# Shaping a minibinder for a ferredoxin-type protein

Our target is a 2Fe-2S ferredoxin-type domain-containing protein from Pseudomonadota.

Target sequence: MTTITTDEGKFNLPEHSNLLETLEKLGYAVEYQCRNGYCGSCRIKLLSGCVSYAQLPMAFLQPDEILPCCCQAQTDLHIKCRFRQPEN

Starting binder sequence: SNPMANQLRNYAVGPVVVTRKQLLNVLDYIDERADGLSNDDLREVLEGLVALAKANGIDARAVEREYRGEVPPREARRLLRVMREAIEAQ

Predicted structure:
Amino acid sequence: MTTITTDEGKFNLPEHSNLLETLEKLGYAVEYQCRNGYCGSCRIKLLSGCVSYAQLPMAFLQPDEILPCCCQAQTDLHIKCRFRQPEN
Amino acid sequence: SNPMANQLRNYAVGPVVVTRKQLLNVLDYIDERADGLSNDDLREVLEGLVALAKANGIDARAVEREYRGEVPPREARRLLRVMREAIEAQ
């Protein structure tokens, strides 16, 4: 279990839980197209912590970016992510 | 600059944990694509691979000493085999 810190607060991520799906369920503004790291559309900024992947993404990522659709948190993480905003 | 080389350098300095098995998979990834890259691009890719290997505690000196200027696919593949041996030896 790891603690995930966002722009909005903190939550616990159970071991082996998918970070993207958890963010989505909690109402965060996330992109998800392929969900397997292939297209890189789910990339977000990691402010602190470390992740791993079963298969290293070879899509271009900035050094401070991760793919929450396919990463495994290796430490507590601090990510740049906000709640979805309602639209009129 | 070369996107593959940049990605390898980003893994060398970024927050992603890379295992030895994943390093071996990267060698296969490069080998499969070597014929589609210019000799100069292959040199840059090998430089990125060396940076990633060093970040993960692999002795890359045998590979590092061998490339200057352009690297054609045959030479790149030879250097990938040398890198594989270094990874497997620890």

Nothing here is measured at the bench: the structures and binding outcomes are all computed predictions.

## Variant 1

We begin in the binder's second helix with Tyr29 to Phe. The tyrosine rests against the target's Met58.

This substitution is expected to hurt, and the binder can no longer be placed reliably. Only a hydroxyl is gone, so perhaps its polarity matters, although the contacts show no hydrogen bond to explain why. The starting design remains our baseline.

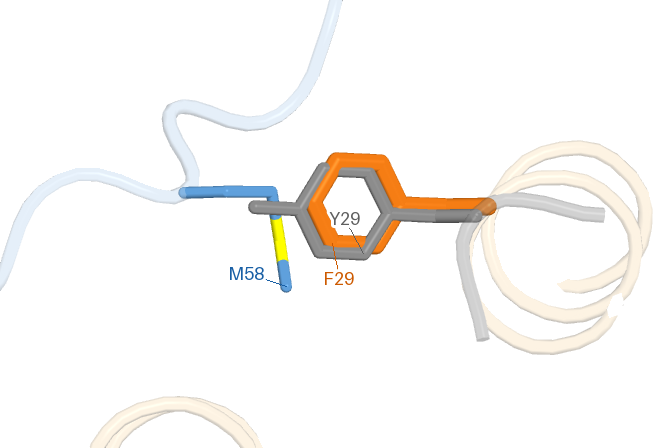
Tyr29 to Phe beside target Met58, with the old side chain gray, the new one orange and the target blue. Throughout, dashed lines are the polar contacts of just the one model drawn; a bond that most other predictions lack is treated as absent in the text.

## Variant 2

Now take Gln7 to Lys with Gln22 to Arg. Gln7, in helix 1, touches target Phe60 and hydrogen-bonds to the Leu61 backbone. Gln22, in helix 2, touches target Leu56 and bonds to the Tyr53 backbone.

The pair is predicted to hurt, leaving the binding arrangement uncertain. Positively charged groups may be poor replacements for amides facing backbone, but we cannot separate the two effects.

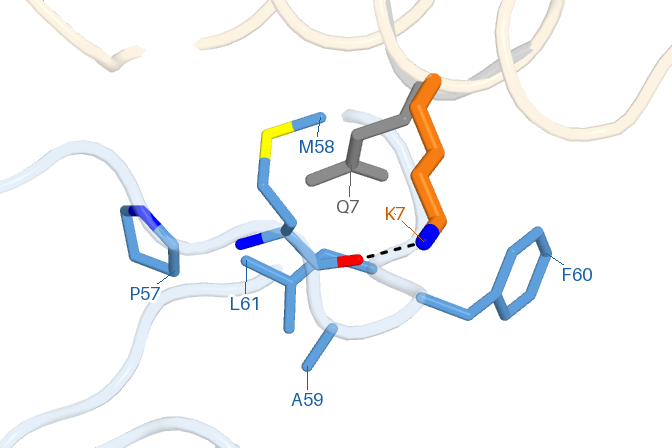
Gln7 to Lys, with target residues Pro57 through Leu61.

## Variant 3

Leu52 to Val takes us to the binder's third helix, where the leucine has no consistent contact with the target.

We expect this to hurt, and no dependable docking emerges. Direct contacts don't explain it; valine, smaller and less suited to helices, may unsettle the binder's own fold.

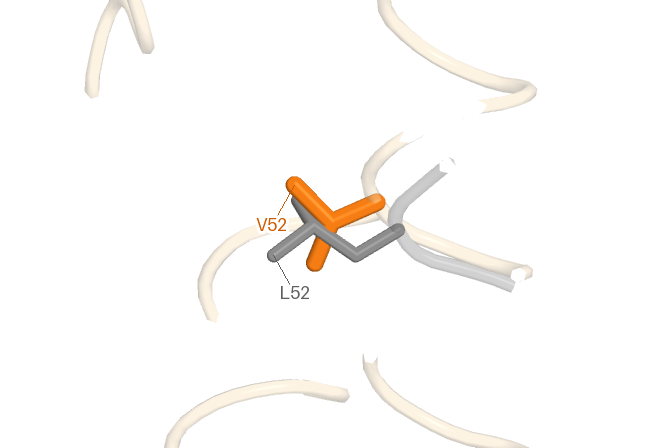
Leu52 to Val, with no target residue near enough to draw.

## Variant 4

Back in helix 1, consider Asn10 to Ile. The asparagine hydrogen-bonds to the backbone of target Leu61 and lies against Pro63.

The prediction is that it hurts, with the binder's placement unresolved. Isoleucine's side chain cannot form a hydrogen bond, so losing that link is a plausible cause.

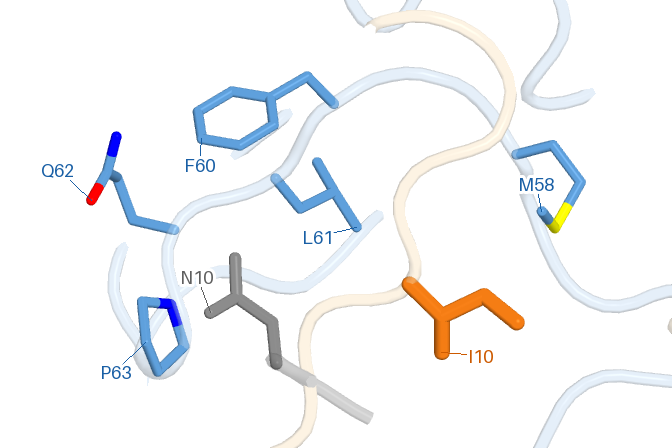
Asn10 to Ile, overlaid on the earlier design's pose, near target Phe60, Leu61 and Pro63.

## Variant 5

Next door is Tyr11 to Phe. This binder tyrosine sits against target Leu56 and Pro57 and hydrogen-bonds to the proline's backbone.

The substitution is expected to hurt, and the modelled complex becomes unreliable. Phenylalanine keeps the ring but lacks the hydroxyl, which suggests that the hydrogen bond helps hold this part of the interface.

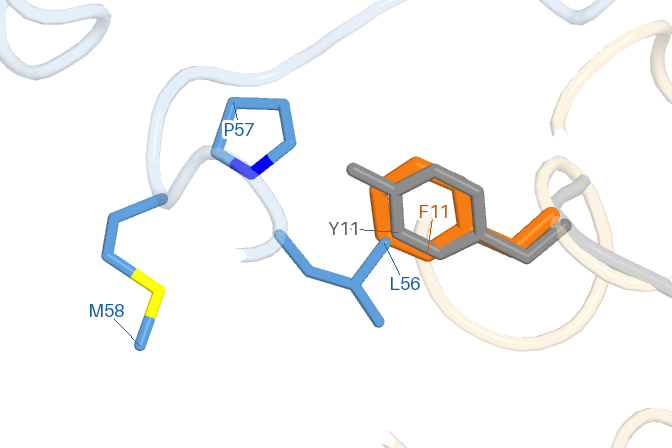
Tyr11 to Phe, with target Leu56, Pro57 and Met58.

## Variant 6

What about Asn6 to Gln? The asparagine, early in helix 1, leans on the target's Phe60.

This one is expected to help. Glutamine meets the same ring, and its extra methylene may offer a more comfortable fit against that nonpolar surface. We carry Gln6 forward in the baseline.

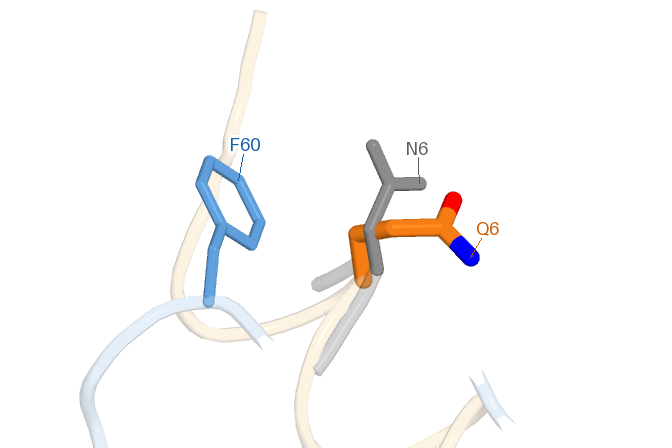
Asn6 to Gln beside target Phe60.

## Variant 7

In helix 3 we have Gly48 to Ala, at a binder position with no lasting target contact.

Predicted binding is essentially unchanged. Alanine doesn't engage the target either, and its usual advantage in a helix brings no evident benefit. The baseline keeps glycine.

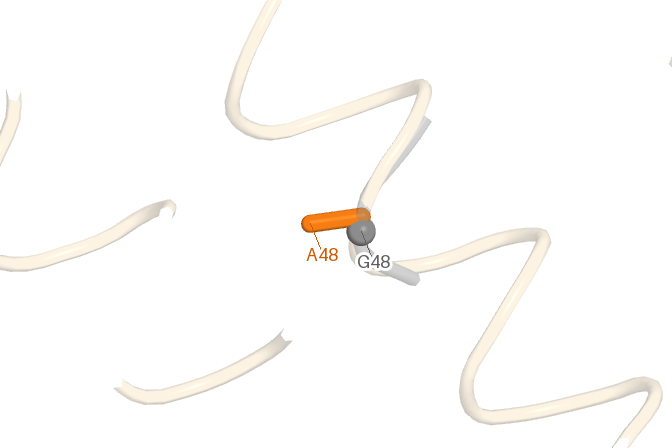
Gly48 to Ala, with no target residue close enough to show.

## Variant 8

Here Leu8 to Ile, in helix 1, comes with Asn25 to Phe, in helix 2. The original residues just graze target Met58 and Ala54, respectively.

Together they are expected to hurt, and we get no trustworthy placement. Branching near the backbone could disturb helix 1, or the new ring could crowd the target loop; either might be responsible.

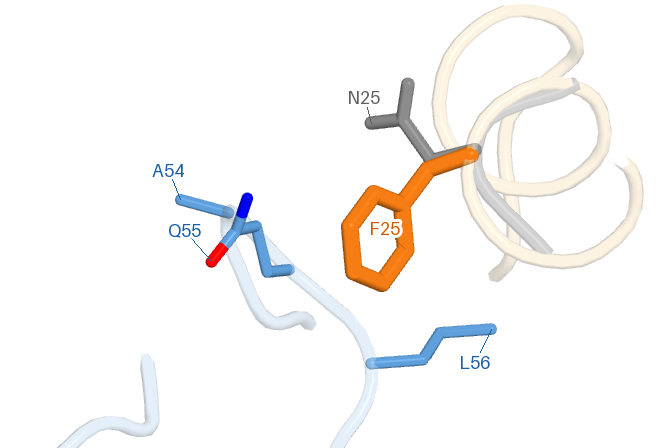
Asn25 to Phe, with target Ala54, Gln55 and Leu56.

## Variant 9

Near the start of helix 1 comes Met4 to Ile. The binder's methionine only brushes the target's Met58.

The expected effect is neutral. Isoleucine makes a similarly faint contact, consistent with a peripheral position that accepts either hydrophobic residue. Binder Gln22 gains a contact with target Leu56, absent from the current baseline, to no clear advantage. We stay with Met4.

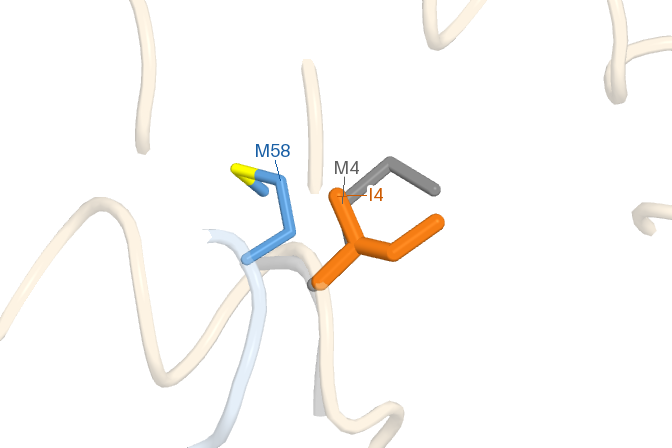
Met4 to Ile beside target Met58.

## Variant 10

Now we pair Pro3 to Tyr with Gln22 to Phe. Pro3, in helix 1, has no regular target partner, while Gln22 hydrogen-bonds to the backbone of target Tyr53.

The prediction comes out about even, so the baseline stands. Yet much rearranges. Tyr3 reaches target Phe60, and Phe22 trades the hydrogen bond for contact with target Gln55, Leu56 and Pro57. Target Leu56 also gains a backbone hydrogen bond from binder Asn25 and a contact from binder Tyr29.

Against that, binder Gln7 and Val18 stop pressing on target Leu61 and Leu56, respectively, and binder Tyr11 loses its bond to target Pro57. The gains and losses appear to cancel.

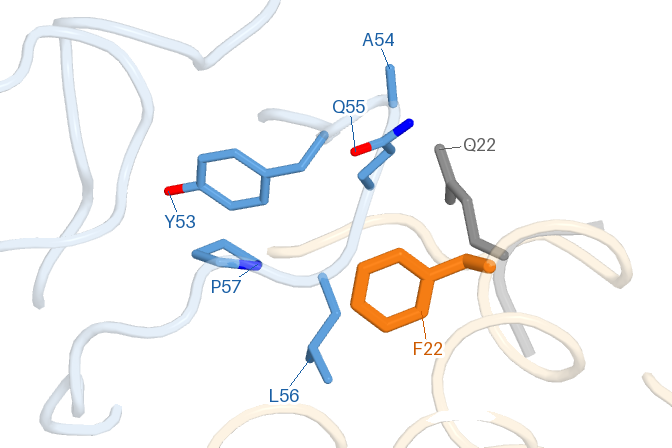
Gln22 to Phe, with target residues Tyr53 through Pro57.

## Variant 11

Consider Gln7 to Tyr alongside Val26 to Phe. In this baseline, Gln7 contacts target Phe60 and Leu61 and bonds to the latter's backbone. Val26, in helix 2, rests on target Leu56.

These are expected to hurt badly, and the binder finds no convincing position. Two large rings may overfill closely fitted sites, and the Gln7 amide is gone too. We can't assign the damage to either alone.

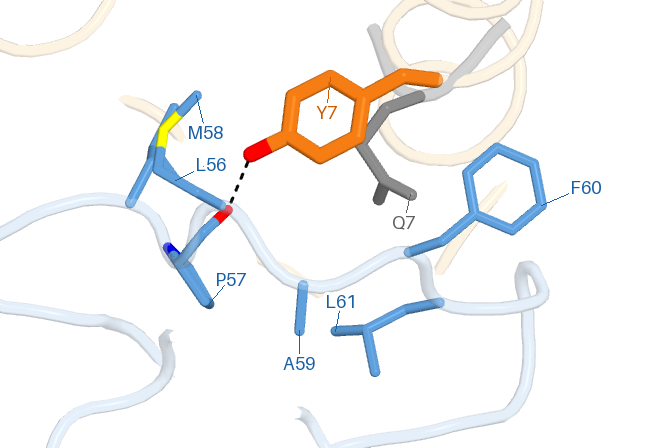
Gln7 to Tyr, with target residues Leu56 through Leu61.

## Variant 12

Next, Val26 to Leu accompanies Glu47 to Arg. The valine contacts target Leu56; the glutamate, in helix 3, has no stable target contact.

We expect the combination to hurt, and the bound geometry is unclear. Leucine may be too long for the space beside Leu56, though the charge reversal could also disturb the binder.

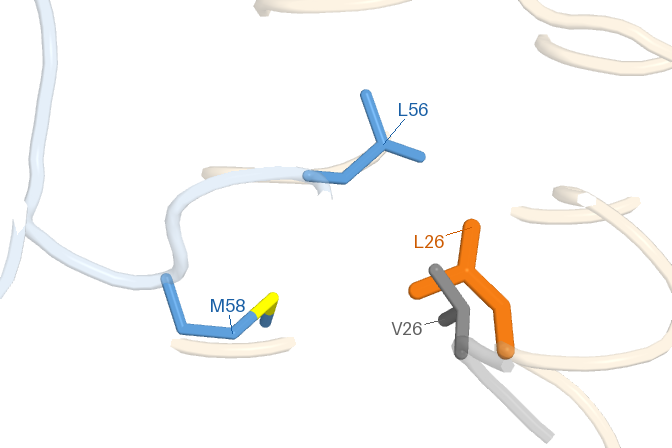
Val26 to Leu, with target Leu56 and Met58.

## Variant 13

Take Gln22 to Asn on its own. The baseline's glutamine reaches from helix 2 to hydrogen-bond with the backbone of target Tyr53.

This is expected to help a great deal. Asparagine bonds to the backbones of both Tyr53 and Ala54 on the target and nestles against Leu56. The amide is the same, but one methylene fewer seems to position it better along the loop. Asn22 joins Gln6 in the baseline.

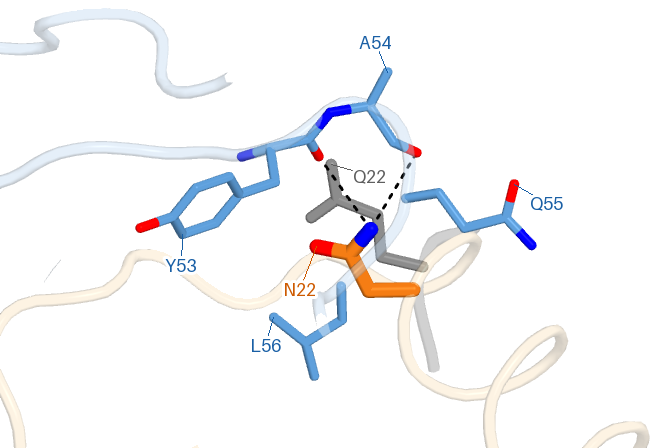
Gln22 to Asn, with target Tyr53, Ala54, Gln55 and Leu56.

## Variant 14

In helix 1, Met4 to Ile returns, with Gln6 to Val. At this point Met4 only skims target Met58, and Gln6 only skims target Phe60.

The pair is predicted to help. Val6 sits against Phe60, binder Gln7 picks up target Met58, and Ile4 remains marginal. A compact hydrophobic side chain plausibly suits the aromatic ring. Since Ile4 alone is neutral, valine is the likelier contributor, although that comparison uses an earlier baseline. Both substitutions go forward.

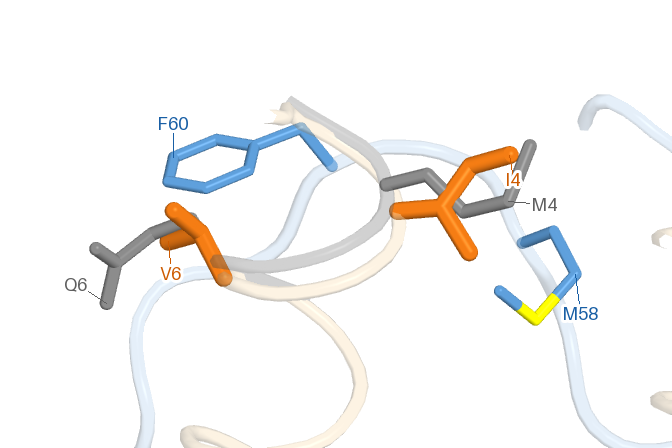
Gln6 to Val and Met4 to Ile, with target Met58 and Phe60.

## Variant 15

Now look at Tyr11 to Val. The tyrosine currently contacts target Leu56, Pro57 and Leu61, and bonds to the Pro57 backbone.

Our expectation is that it hurts. Valine hardly reaches Leu56 and makes no such bond. Binder Gln7 gains a hydrogen bond to the target's Ala59 backbone but loses its packing against Leu61. Alongside the phenylalanine result, this suggests that position 11 needs both reach and a hydroxyl.

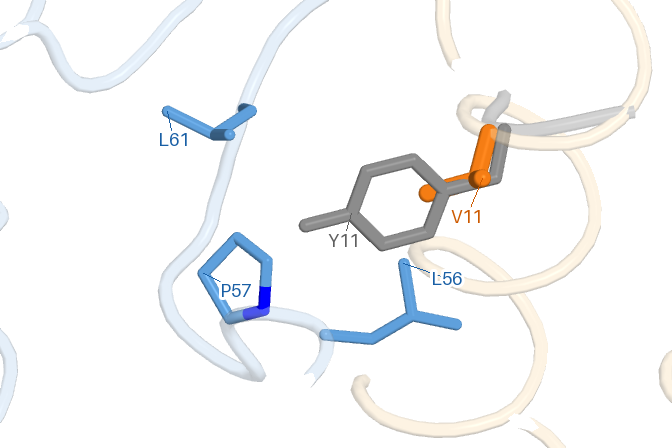
Tyr11 to Val, with target Leu56, Pro57 and Leu61.

## Variant 16

Arg33 to Ile changes a helix 2 residue that has no persistent contact with the target.

It is expected to hurt. Isoleucine finds no steady partner either, while binder Gln7 loses contact with target Met58. That hints at an indirect shift, but the local contacts offer no explanation.

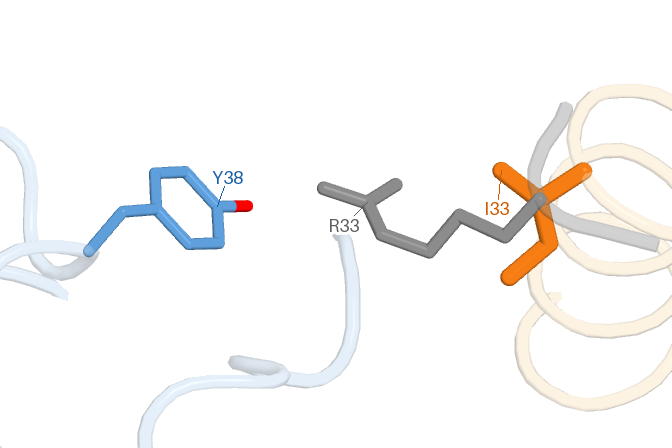
Arg33 to Ile, with target Tyr38.

## Variant 17

Here we combine Asn22 to Met and Leu52 to Arg. Asn22 bonds to the target backbone at Tyr53 and Ala54 and touches Leu56, which binder Leu52 also lightly brushes.

The prediction says this hurts severely, with no reliable docking. Methionine cannot reproduce the amide's bonds, and arginine may put charge into the binder's hydrophobic interior. Their separate costs are unknown.

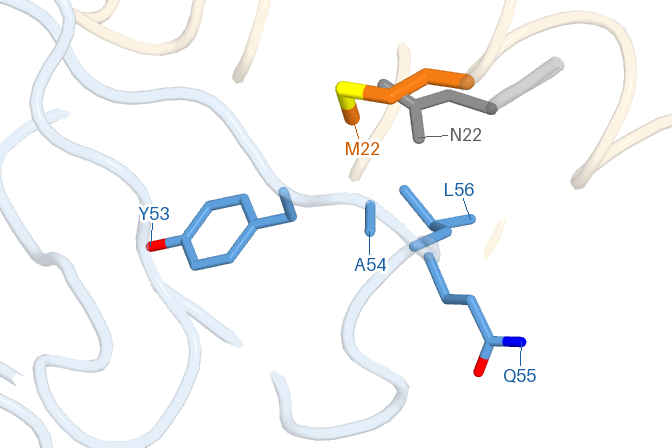
Asn22 to Met, with target residues Tyr53 through Leu56.

## Variant 18

In helix 1, we try Ile4 to Arg with Leu8 to His. Both original residues make glancing contact with target Met58.

These substitutions are expected to hurt greatly, leaving the binder's position in doubt. Polar replacements may spoil a hydrophobic patch near Met58 or loosen the helix's packing, though neither substitution is tested alone.

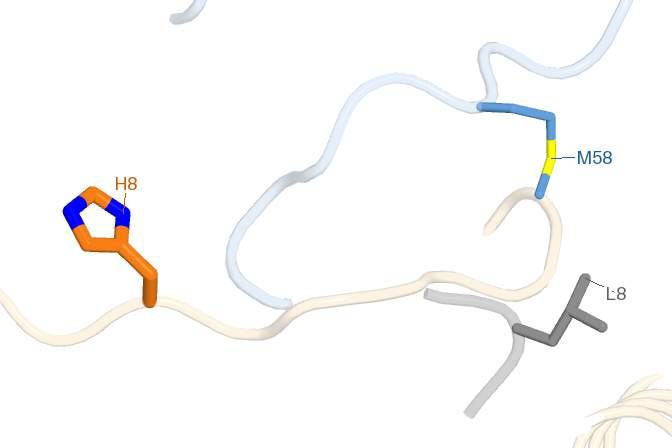
Leu8 to His, overlaid on the earlier design's pose, beside target Met58.

## What this target wants

The best design is variant 14, carrying Met4 to Ile, Asn6 to Val and Gln22 to Asn relative to the start. It is predicted to bind far better than the starting design, with a confidently modelled interface.

Final binder sequence: SNPIAVQLRNYAVGPVVVTRKNLLNVLDYIDERADGLSNDDLREVLEGLVALAKANGIDARAVEREYRGEVPPREARRLLRVMREAIEAQ

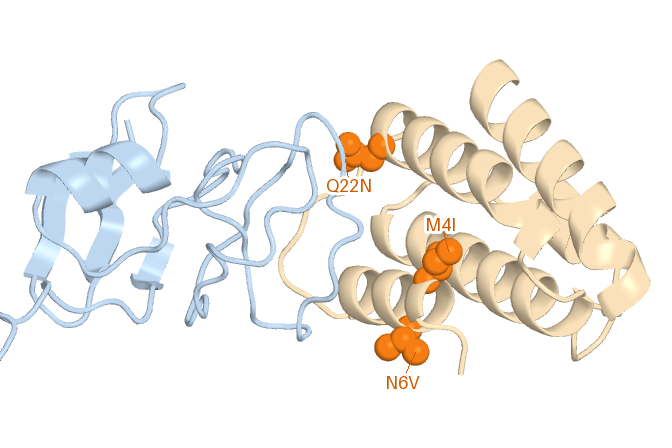
The final complex, with the target pale blue, the binder pale orange and side chains that differ from the start as orange spheres.

The predictions favor a binder that hydrogen-bonds to the backbone of the target's loops while covering nearby hydrophobic side chains. That means amides at binder Gln7 and Asn10 for target Leu61, tyrosine at position 11 for target Pro57, and especially the short amide of Asn22 for target Tyr53 and Ala54.

Around those bonds, the favored design puts compact Val6 against target Phe60, Val18 and Val26 against target Leu56, Val13 against target Pro63, and Tyr29 against target Met58. The binder's loop, never varied here, pairs backbone to backbone with target Val51 through Pro15 and Val17, while Pro15 and Val16 cover target Leu46 and Tyr53.

The predictions argue against removing the hydroxyls at binder positions 11 and 29 or the amide at 10. Paired substitutions suggest, less firmly, avoiding extra bulk at 7 and 26 and keeping 4 and 8 hydrophobic. They also favor preserving binder Arg33 and Leu52, each costly to replace on its own despite having little or no contact with the target.